A protein surface that mixes charged side chains with exposed hydrocarbon poses a double problem for a binder, which must cover the nonpolar groups while compensating any charge that it strips of water. The site studied here was such a surface, spread over strands, loops and part of a helix in a CRISPR-associated protein Cas6 C-terminal domain-containing protein from Eubacteriales. The binder was a nanobody of 122 residues.

Target sequence: MNLCFHELLFTLQFNQDIPVRQVQSSLAALIANGMTFSEPLKELHQQNIFKPYVFSMPYPLEPDRIYRRGRMYCFNLRTQKLDFALAMKNYLPQAQGNARVVATELRTFSQPHISELISLTPIIVTVDNLCWMPENGIGLLANRLHNNAVKKCKAINAEFIEPEEMFFELVEILNRKPIGVSYKGTTLLGHKVQLKIRPKPWAQQLAVTVLAQGLAEKNSIGFGYCIARR

Starting nanobody: QVQLQESGGGLVQAGGSLRLSCAASGNIRFIGNMGWYRQAPGKERELVAGIDYRDYTKYADSVKGRFTISRDNAKNTVYLQMNSLKPEDTAVYYCAVSSTGEGFLAEDFDYWGQGTQVTVSS

Structure prediction before any mutation:
């Protein structure tokens, strides 16, 4: 079983001050513009399917939660698809948007063991056209996180055998209040979670899929970016 | 729930040093951001220093070069080394942590300690 993923590190500057709650849409637009540089990526962007990537918030964080015009920041983009990573390494520095990419670095990682996943950007789960809330129940959330990961894994590996149990033993909500993120004139409400991952090989494969493609919904606009702990 | 306990405060002469510690305990395993705030009599609480999970640090201008924040993730503990102390550093120092790691504004921190008094005599 190959537990590899690719991570791009982009160094960028914004052309205006951007509040933290608006930066995901700015980065999403920049990435989408970069994808227009080849027909395969342009077609991928237009399709209504799981996109094979997720990205982080820029770092370091500013004390007042406003990214400053002209200051250097980094963000990560992850994927399991090497050709996608190589294309974005080449194209994102050429993309037009409210930021300019000035440096790129590509690394490939093998994760020998993942004991926990922690979402650093909020996760989005949709229930009856609304964002999931604690009143909907933690069991519903857990099922949606697991089933979403299985669908993503099967999209990359059609021979993946769906497990009979969830790939994690425990899910915990880290935030006290829902986290609002601005996107195209609306506010999406999300949560940050910590998952305790089963050591089984099939569970590790699902954990790597989540690390590389994101947890839950709307990963191509920055939701569900995770870090792993061993 | 997370509980925070500060230690290391006290009385010190100007030019002296103190090391504050704050240990987090409880049910949360991941701590994204940690920081130190202070409040002097008659003043509002202000950020002194913050540190995120990547070890990026931020300092108030008034303490740069004199104070150093650090963290020990195995012990869930944040430290503040305070050197070259001035009477203006006299305040109650509060540690704070955030499980989510979004920023260093007071509203970004989920849990706060009780505070420890630092008094710098002239």
């Amino acid at each position: 079983m190959n537990l590899c993923f690719h991570e791009l590190l982009f160094t960028l500057q914004f052309n205006q001050d951007i509040p933290v709650r608006q930066v995901q849409s700015s980065l999403a637009a920049l990435i989408a513009n970069g994808m227009t540089f080849s027909e395969p990526l342009k077609e991928l962007h237009q399709q209504n399917i799981f996109k094979p990537y997720v990205f982080s918030m820029p770092y370091p964080l500013e004390p007042d939660r406003i990214y400053r015009r002209g200051r250097m920041y980094c963000f990560n983009l992850r994927t399991q698809k090497l050709d996608f990573a190589l294309a974005m390494k080449n194209y994102l520095p050429q993309a037009q948007g409210n930021a300019r990419v000035v440096a790129t670095e590509l690394r490939t990682f093998s994760q020998p063991h993942i004991s926990e996943l922690i979402s650093l950007t909020p996760i989005i789960v949709t229930v009856d056209n609304l964002c999931w809330m604690p009143e909907n129940g933690i069991g519903l959330l857990a099922n949606r996180l697991h089933n979403n990961a299985v669908k993503k894994c099967k999209a990359i590996n059609a021979e993946f055998i769906e497990p009979e149990e969830m790939f994690f033993e425990l899910v915990e909500i880290l935030n006290r209040k829902p986290i609002g993120v601005s996107y195209k004139g609306t506010t999406l409400l999300g949560h940050k979670v910590q998952l305790k991952i089963r050591p089984k090989p099939w569970a590790q494969q699902l954990a790597v899929t989540v690390l590389a493609q994101g947890l839950a919904e709307k990963n191509s606009i920055g939701f569900g970016y995770c870090i792993a702990r061993r | 729930q997370v509980q925070l306990q500060e230690s290391g405060g006290g009385l010190v002469q100007a030019g002296g040093s103190l090391r504050l510690s704050c240990a987090a305990s409880g049910n949360i395993r991941f701590i994204g951001n940690m920081g130190w705030y202070r409040q002097a009599p008659g003043k509002e609480r202000e950020l002194v220093a913050g540190i995120d999970y990547r070890d990026y640090t931020k300092y108030a201008d008034s303490v740069k070069g004199r104070f150093t924040i650090s963290r020990d993730n195995a012990k869930n503990t944040v430290y503040l080394q305070m050197n070259s102390l001035k009477p203006e550093d006299t305040a109650v120092y509060y540690c704070a942590v955030s499980s989510t790691g979004e920023g260093f504004l007071a509203e970004d921190f989920d849990y706060w300690g009780q505070g420890t008094q630092v008094t710098v005599s002239s």

Residues were numbered sequentially along each chain, without an antibody numbering scheme. All structures and changes in binding came from computational assessment of predicted interfaces, and none was measured. Each step mutated the incumbent, the best design up to that point.

## Step 1: Glu102 to Trp

Of the starting design and its Glu102 to Trp variant, the starting design was predicted to be by far the better binder. Glu102, in the nanobody's third binding loop (CDR3), had formed salt bridges with the target's Arg21 and Lys192. The tryptophan could not be placed reliably, so either lost charge or added bulk might have been responsible.

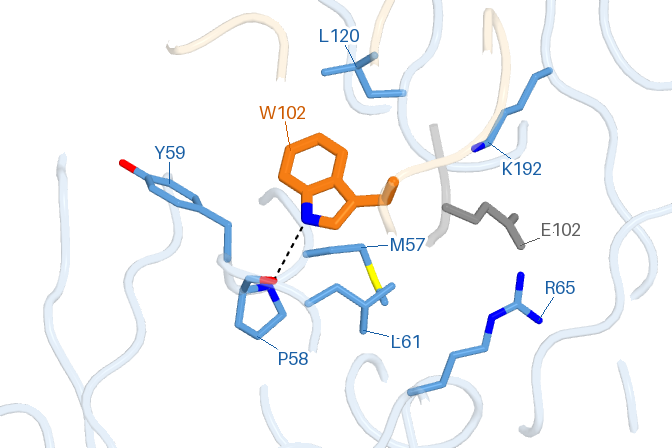
Glu102 to Trp, with the old side chain in gray, the new one in orange and target residues, including Tyr59, Leu61, Arg65 and Lys192, in blue. Dashes in these pictures mark polar contacts in a single prediction; the text goes by what most predictions agree on, which may be fewer bonds.

## Step 2: Glu102 to Ser

Against the incumbent, the Glu102 to Ser variant lost heavily on predicted affinity. Its position was also uncertain, but a short, neutral serine could not have reproduced the salt bridges. Since small and large replacements both fared badly, loss of the carboxylate seemed a likelier cause than crowding alone.

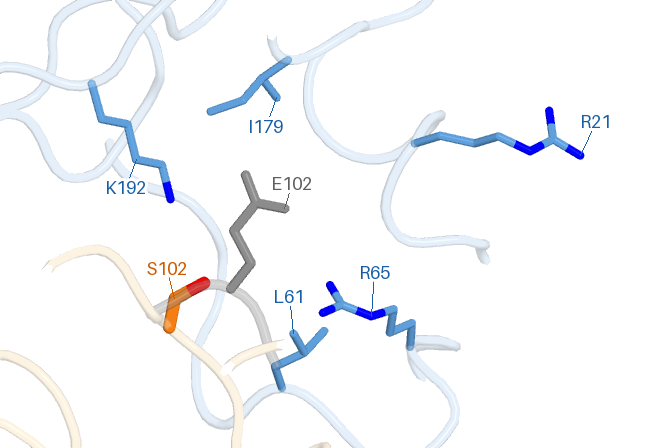
Glu102 to Ser, with target residues including Arg21, Arg65 and Lys192.

## Step 3: Phe104 to Val

With Phe104 mutated to Val, the nanobody was expected to bind more loosely. This CDR3 ring had rested against the target's Pro63, whereas the valine variant had no dependable geometry. Aromatic faces pair well with proline rings, and a short branched side chain probably offered less cover.

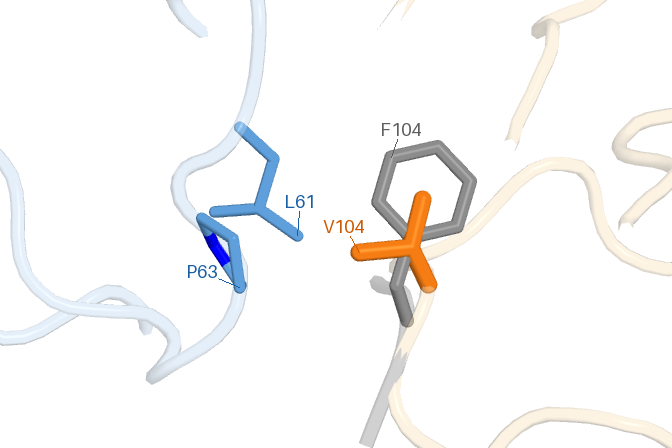
Phe104 to Val, with the target's Leu61 and Pro63.

## Step 4: Glu107 to Trp

The Glu107 to Trp form was predicted to perform worse than the incumbent. Glu107, in CDR3, had only grazed the target's Arg65, and the tryptophan's placement was unresolved. The contacts therefore explained little, although removing a negative charge near an arginine may have mattered.

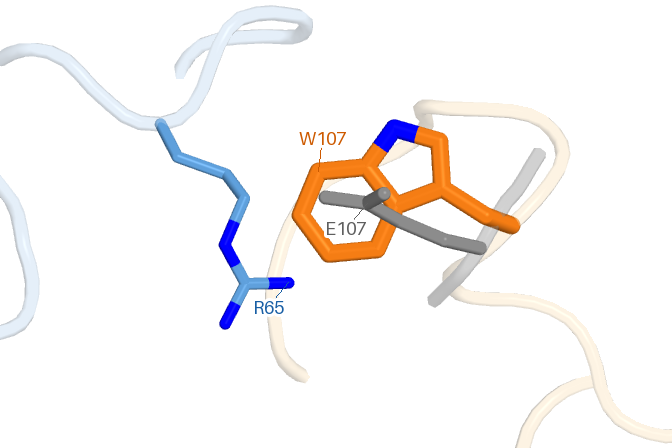
Glu107 to Trp, with the target's Arg65.

## Step 5: Phe104 to Arg

For the Phe104 to Arg variant, the computed strength of binding shrank sharply. No trustworthy arrangement emerged to replace the ring's contact with the target's Pro63. Like valine, arginine lacked an aromatic ring, and its positive charge near the target's Arg21 and Arg65 might have accounted for the larger penalty.

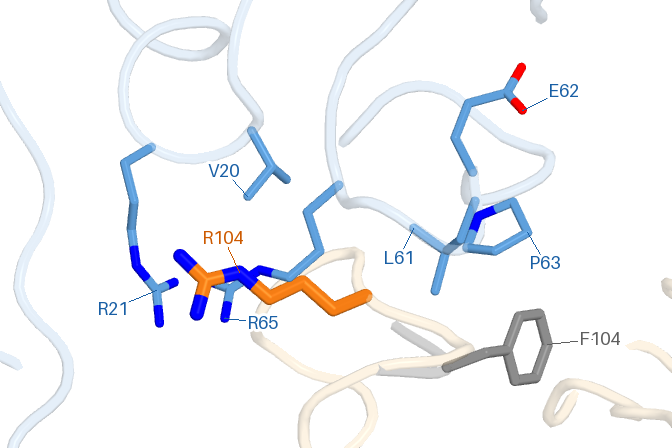
Phe104 to Arg, laid onto the earlier design's pose, with target residues including Arg21, Pro63 and Arg65.

## Step 6: Gly32 to Gln

The prediction was that Gly32 to Gln strengthened binding greatly, and the variant became the incumbent. Gly32, in CDR1, had made no persistent contact, while the glutamine lightly brushed the target's Leu120 and Lys192. Elsewhere, the binder's Asp52 gained a hydrogen bond and packing with target Tyr59, and its Glu102 reached target Val20. Binder Phe30 and Leu105 lost their packing against target Leu120 and Pro63, respectively. The glutamine's own contacts seemed too slight for such a gain, which may have come from a resettling of the loops once a flexible glycine was replaced.

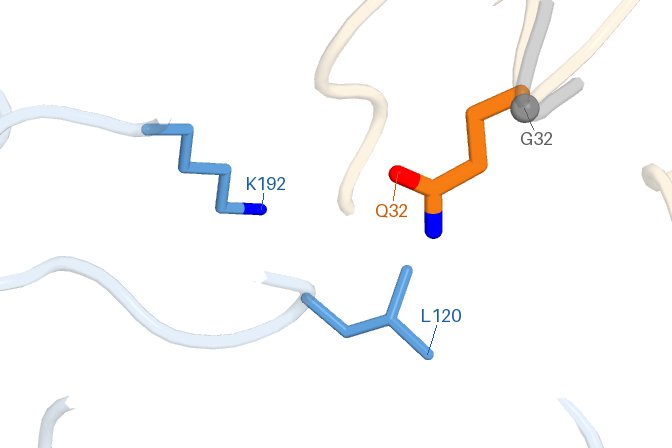
Gly32 to Gln, with the target's Leu120 and Lys192.

## Step 7: Glu102 to Gly

Between the new incumbent and its Glu102 to Gly variant, the incumbent was the far better predicted binder. The glutamate had lain against the target's Val20 and Arg21 and paired with the latter's charge, whereas glycine merely skimmed target Leu61. Removing the side chain apparently cost both packing and electrostatic attraction.

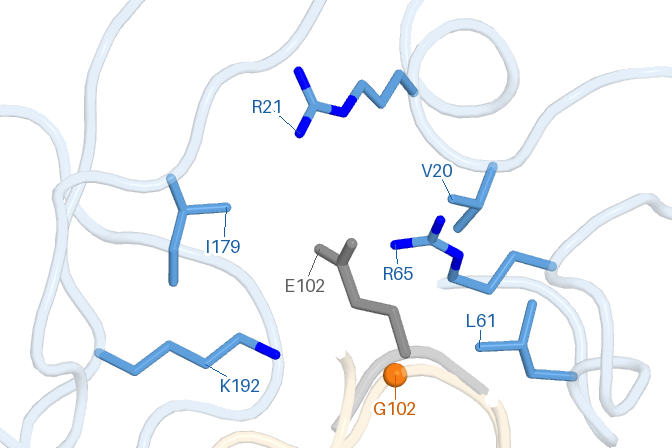
Glu102 to Gly, with target residues including Val20, Arg21 and Leu61.

## Step 8: Gly103 to Asn

The Gly103 to Asn variant lost to the incumbent on modelled affinity. This CDR3 glycine had made glancing contact with the target's Leu61, Glu62, Pro63 and Arg65, and asparagine added hydrogen bonds to the backbone of Glu62 and Pro63. Binder Phe30 regained target Leu120, and binder Glu102 gained a salt bridge to target Arg65 but left Val20. Target Pro63 also lost its packing with binder Lys58 and its backbone hydrogen bond with binder Phe104. The new bonds apparently did not repay the disturbance around them.

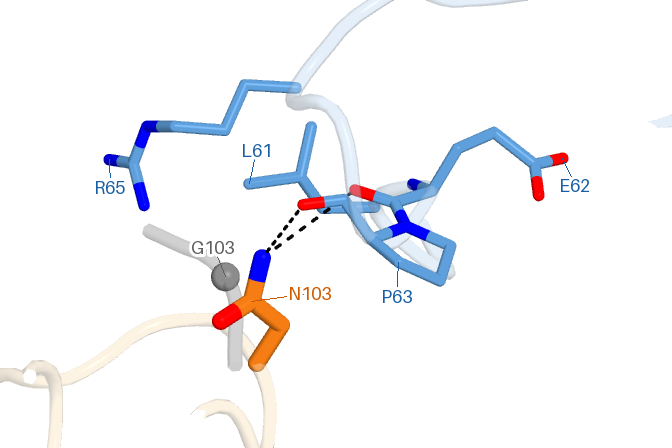
Gly103 to Asn, with the target's Leu61, Glu62, Pro63 and Arg65.

## Step 9: Ser99 to Asn and Glu107 to Asp

Once Ser99 to Asn and Glu107 to Asp were introduced in CDR3, the nanobody was predicted to bind more tightly, and both were carried forward. Asn99 lay against the target's Leu174, as serine had. Glu107 had by then formed a salt bridge with target Arg65, while the shorter aspartate held no steady contact. These contacts did not explain the gain, and neither mutation could be credited alone.

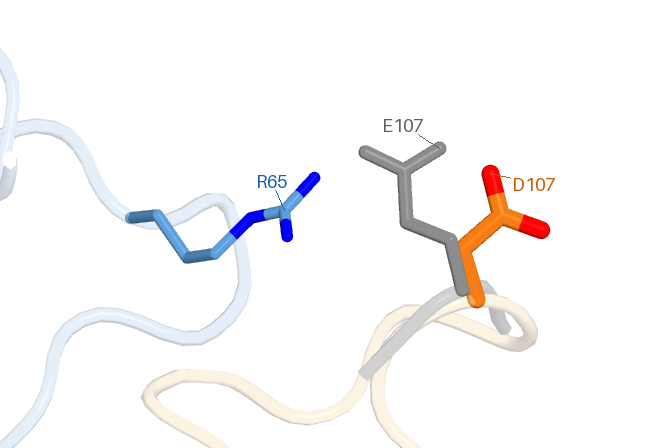
Glu107 to Asp, with the target's Arg65.

## Step 10: Leu105 to Arg and Tyr111 to Glu

The form carrying Leu105 to Arg and Tyr111 to Glu, both in CDR3, performed worse than the incumbent in the model. Arg105 kept leucine's packing against the target's Asp64 but brought a like charge close to target Arg65. Glu111 turned a faint contact with target Arg176 into a salt bridge, while binder Glu102 lost packing against target Val20 and Arg65. Repulsion may have outweighed the new ion pair, though the mutations were not tested separately.

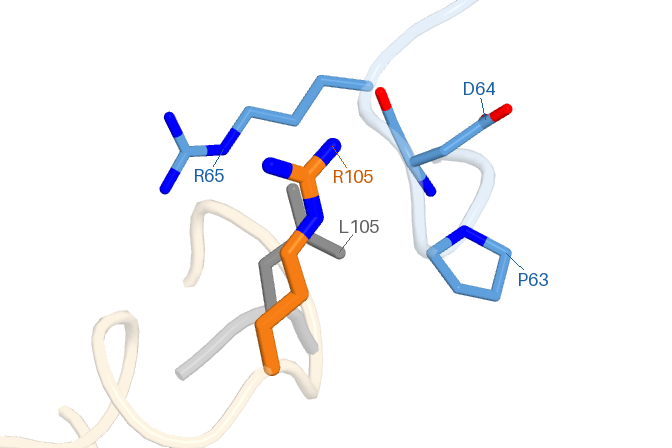
Leu105 to Arg, with the target's Pro63, Asp64 and Arg65.

## Step 11: Gly103 to Leu

With Gly103 to Leu, the predicted strength of binding fell steeply. Glycine had sat lightly against the target loop around Pro63, and the leucine variant could not be positioned with confidence. Together with the asparagine result, this suggested that the position needed glycine's small size or backbone freedom.

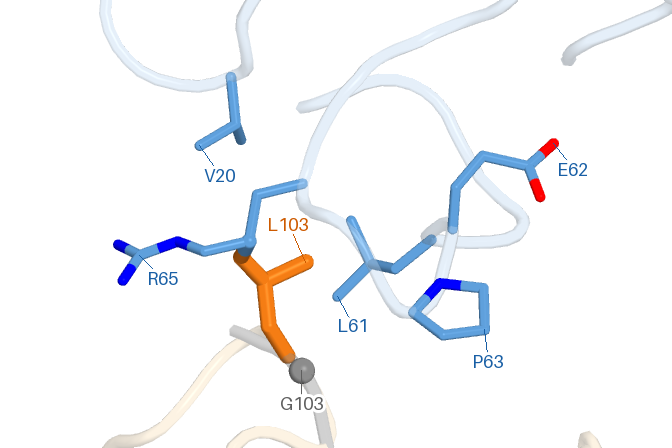
Gly103 to Leu, with the target's Val20, Leu61, Glu62, Pro63 and Arg65.

## Step 12: Thr100 to Val

The model suggested that Thr100 to Val left binding about unchanged, and the incumbent was retained. Valine, similar to threonine in shape, preserved this CDR3 position's packing against the target's Leu174, Asn175 and Lys192 and its backbone hydrogen bond to Lys192. The hydroxyl thus appeared dispensable. Binder Glu102 lost its salt bridge to target Arg21 and its packing against Arg65 without evident cost, a caution against attributing the glutamate's value to a single contact.

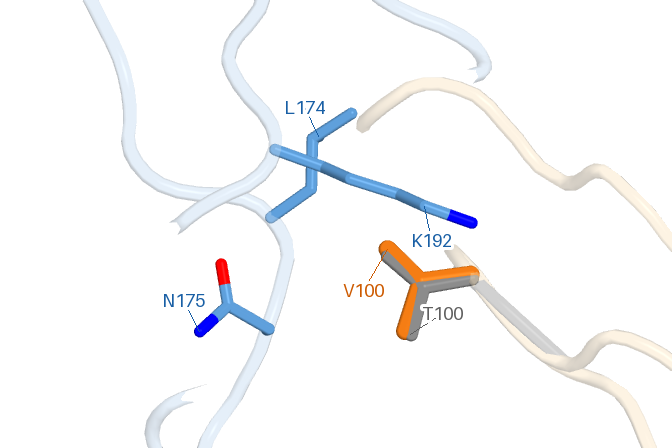
Thr100 to Val, with the target's Leu174, Asn175 and Lys192.

## Step 13: Lys58 to Tyr

Of the incumbent and the Lys58 to Tyr variant, the better predicted binder was the variant, which took its place. The CDR2 lysine had leaned on the target's Pro63. Tyrosine kept that contact, packed against target Leu61 and hydrogen-bonded to its backbone, probably suiting a loop that exposed both hydrocarbon and peptide groups. Elsewhere, binder Glu102 shifted its packing from target Arg65 to Arg21, binder Leu105 met Arg65, and binder Asp52 lost its contacts with target Tyr59.

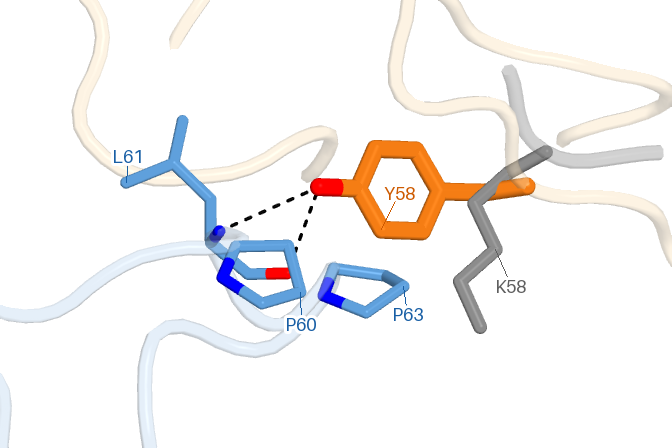
Lys58 to Tyr, with the target's Pro60, Leu61 and Pro63.

## Step 14: Phe30 to Leu

Against the incumbent, the Phe30 to Leu variant lost by a wide margin on computed affinity. The CDR1 ring had spanned the target's Ile118, Leu120 and Ile227, of which leucine reached only Ile118. The backbone hydrogen bond to target Gln194 survived, but binder Asp110 lost its salt bridge with target Arg176. Hydrophobicity alone seemed insufficient without the ring's reach.

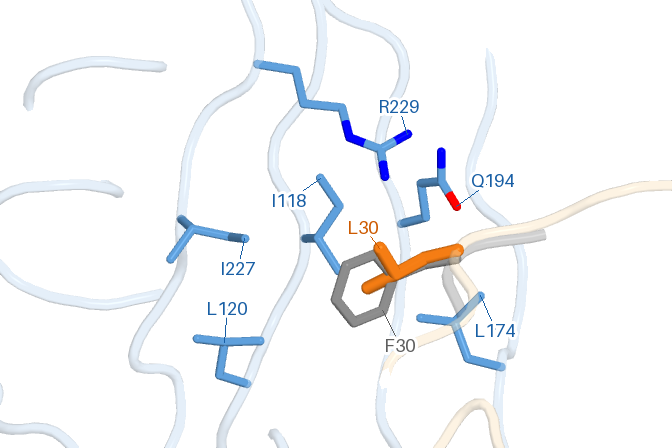
Phe30 to Leu, with target residues including Ile118, Leu120, Gln194 and Ile227.

## Step 15: Glu102 to Gln and Asp108 to Tyr

With Glu102 to Gln and Asp108 to Tyr in CDR3, the nanobody was expected to bind far more loosely. Gln102 traded the target's Val20 and Arg21 for contact with Ile179 and a backbone hydrogen bond to Arg65. Tyr108 replaced a salt bridge to that same Arg65 with a hydrogen bond and packing. Binder Phe104 lost its hold on target Pro63, as did Phe30 on target Leu120. Neutralizing two acids facing arginines was a plausible cause, but their shares could not be separated.

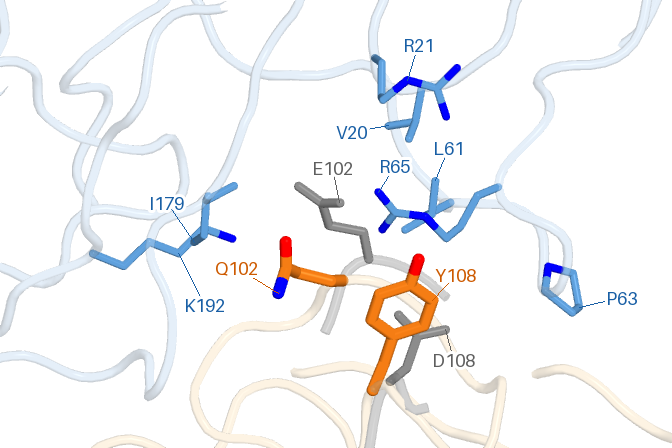
Glu102 to Gln and Asp108 to Tyr, with target residues including Val20, Arg21, Arg65 and Ile179.

## Step 16: Asp108 to His

The Asp108 to His form was predicted to perform far worse than the incumbent. Histidine, usually neutral, lay against the target's Arg65 without the salt bridge. Binder Glu102 also gained a backbone hydrogen bond to Arg65 and lost its contacts with target Val20 and Arg21. The aspartate may therefore have both paired with the arginine and held CDR3 in register.

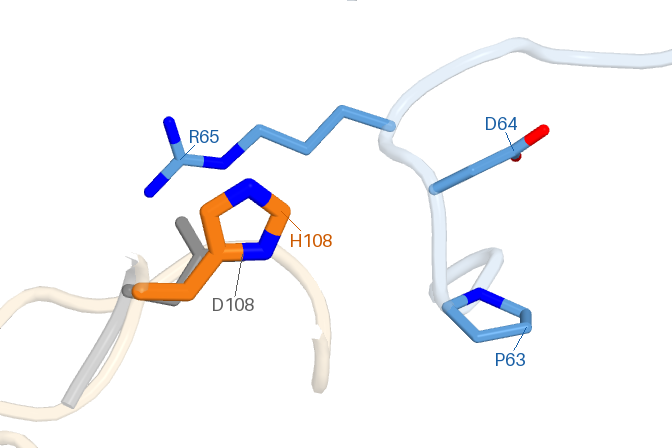
Asp108 to His, with the target's Pro63, Asp64 and Arg65.

## The resulting design

The best design came from step 13 and carried Gly32 to Gln, Lys58 to Tyr, Ser99 to Asn and Glu107 to Asp. It was predicted to bind far better than the starting nanobody, through a confidently modelled interface.

Final sequence: QVQLQESGGGLVQAGGSLRLSCAASGNIRFIQNMGWYRQAPGKERELVAGIDYRDYTYYADSVKGRFTISRDNAKNTVYLQMNSLKPEDTAVYYCAVSNTGEGFLADDFDYWGQGTQVTVSS

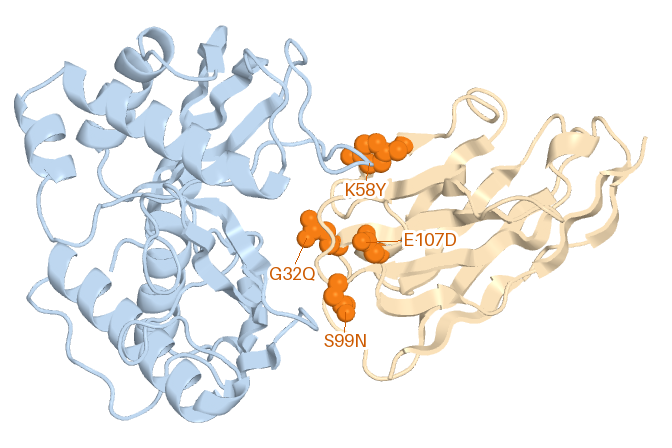
The whole final complex, with the target in pale blue, the binder in pale orange and the side chains that differ from the start as orange spheres.

The predictions favored aromatic side chains over the target's nonpolar patches. Binder Phe30 and Tyr53 covered the region of target Leu120 and Ile227, while binder Tyr56, Tyr58 and Phe104 lined the target loop from Tyr59 to Pro63. They also favored acids opposite the target's arginines, above all Glu102 near Arg21 and Asp108 at Arg65. In the final model, binder Asp107, Asp110 and Arg29 added salt bridges to target Arg65, Arg176 and Glu172, respectively, although their individual worth was not established.

Elsewhere in the binder, the predictions preferred glutamine to glycine at position 32, kept glycine at 103, and accepted either threonine or valine at 100. They argued against neutralizing positions 102 or 108, replacing the rings at 30 or 104, adding bulk at 103 or 107 and, more tentatively, placing positive charge at 104 or 105, near the target's Arg65.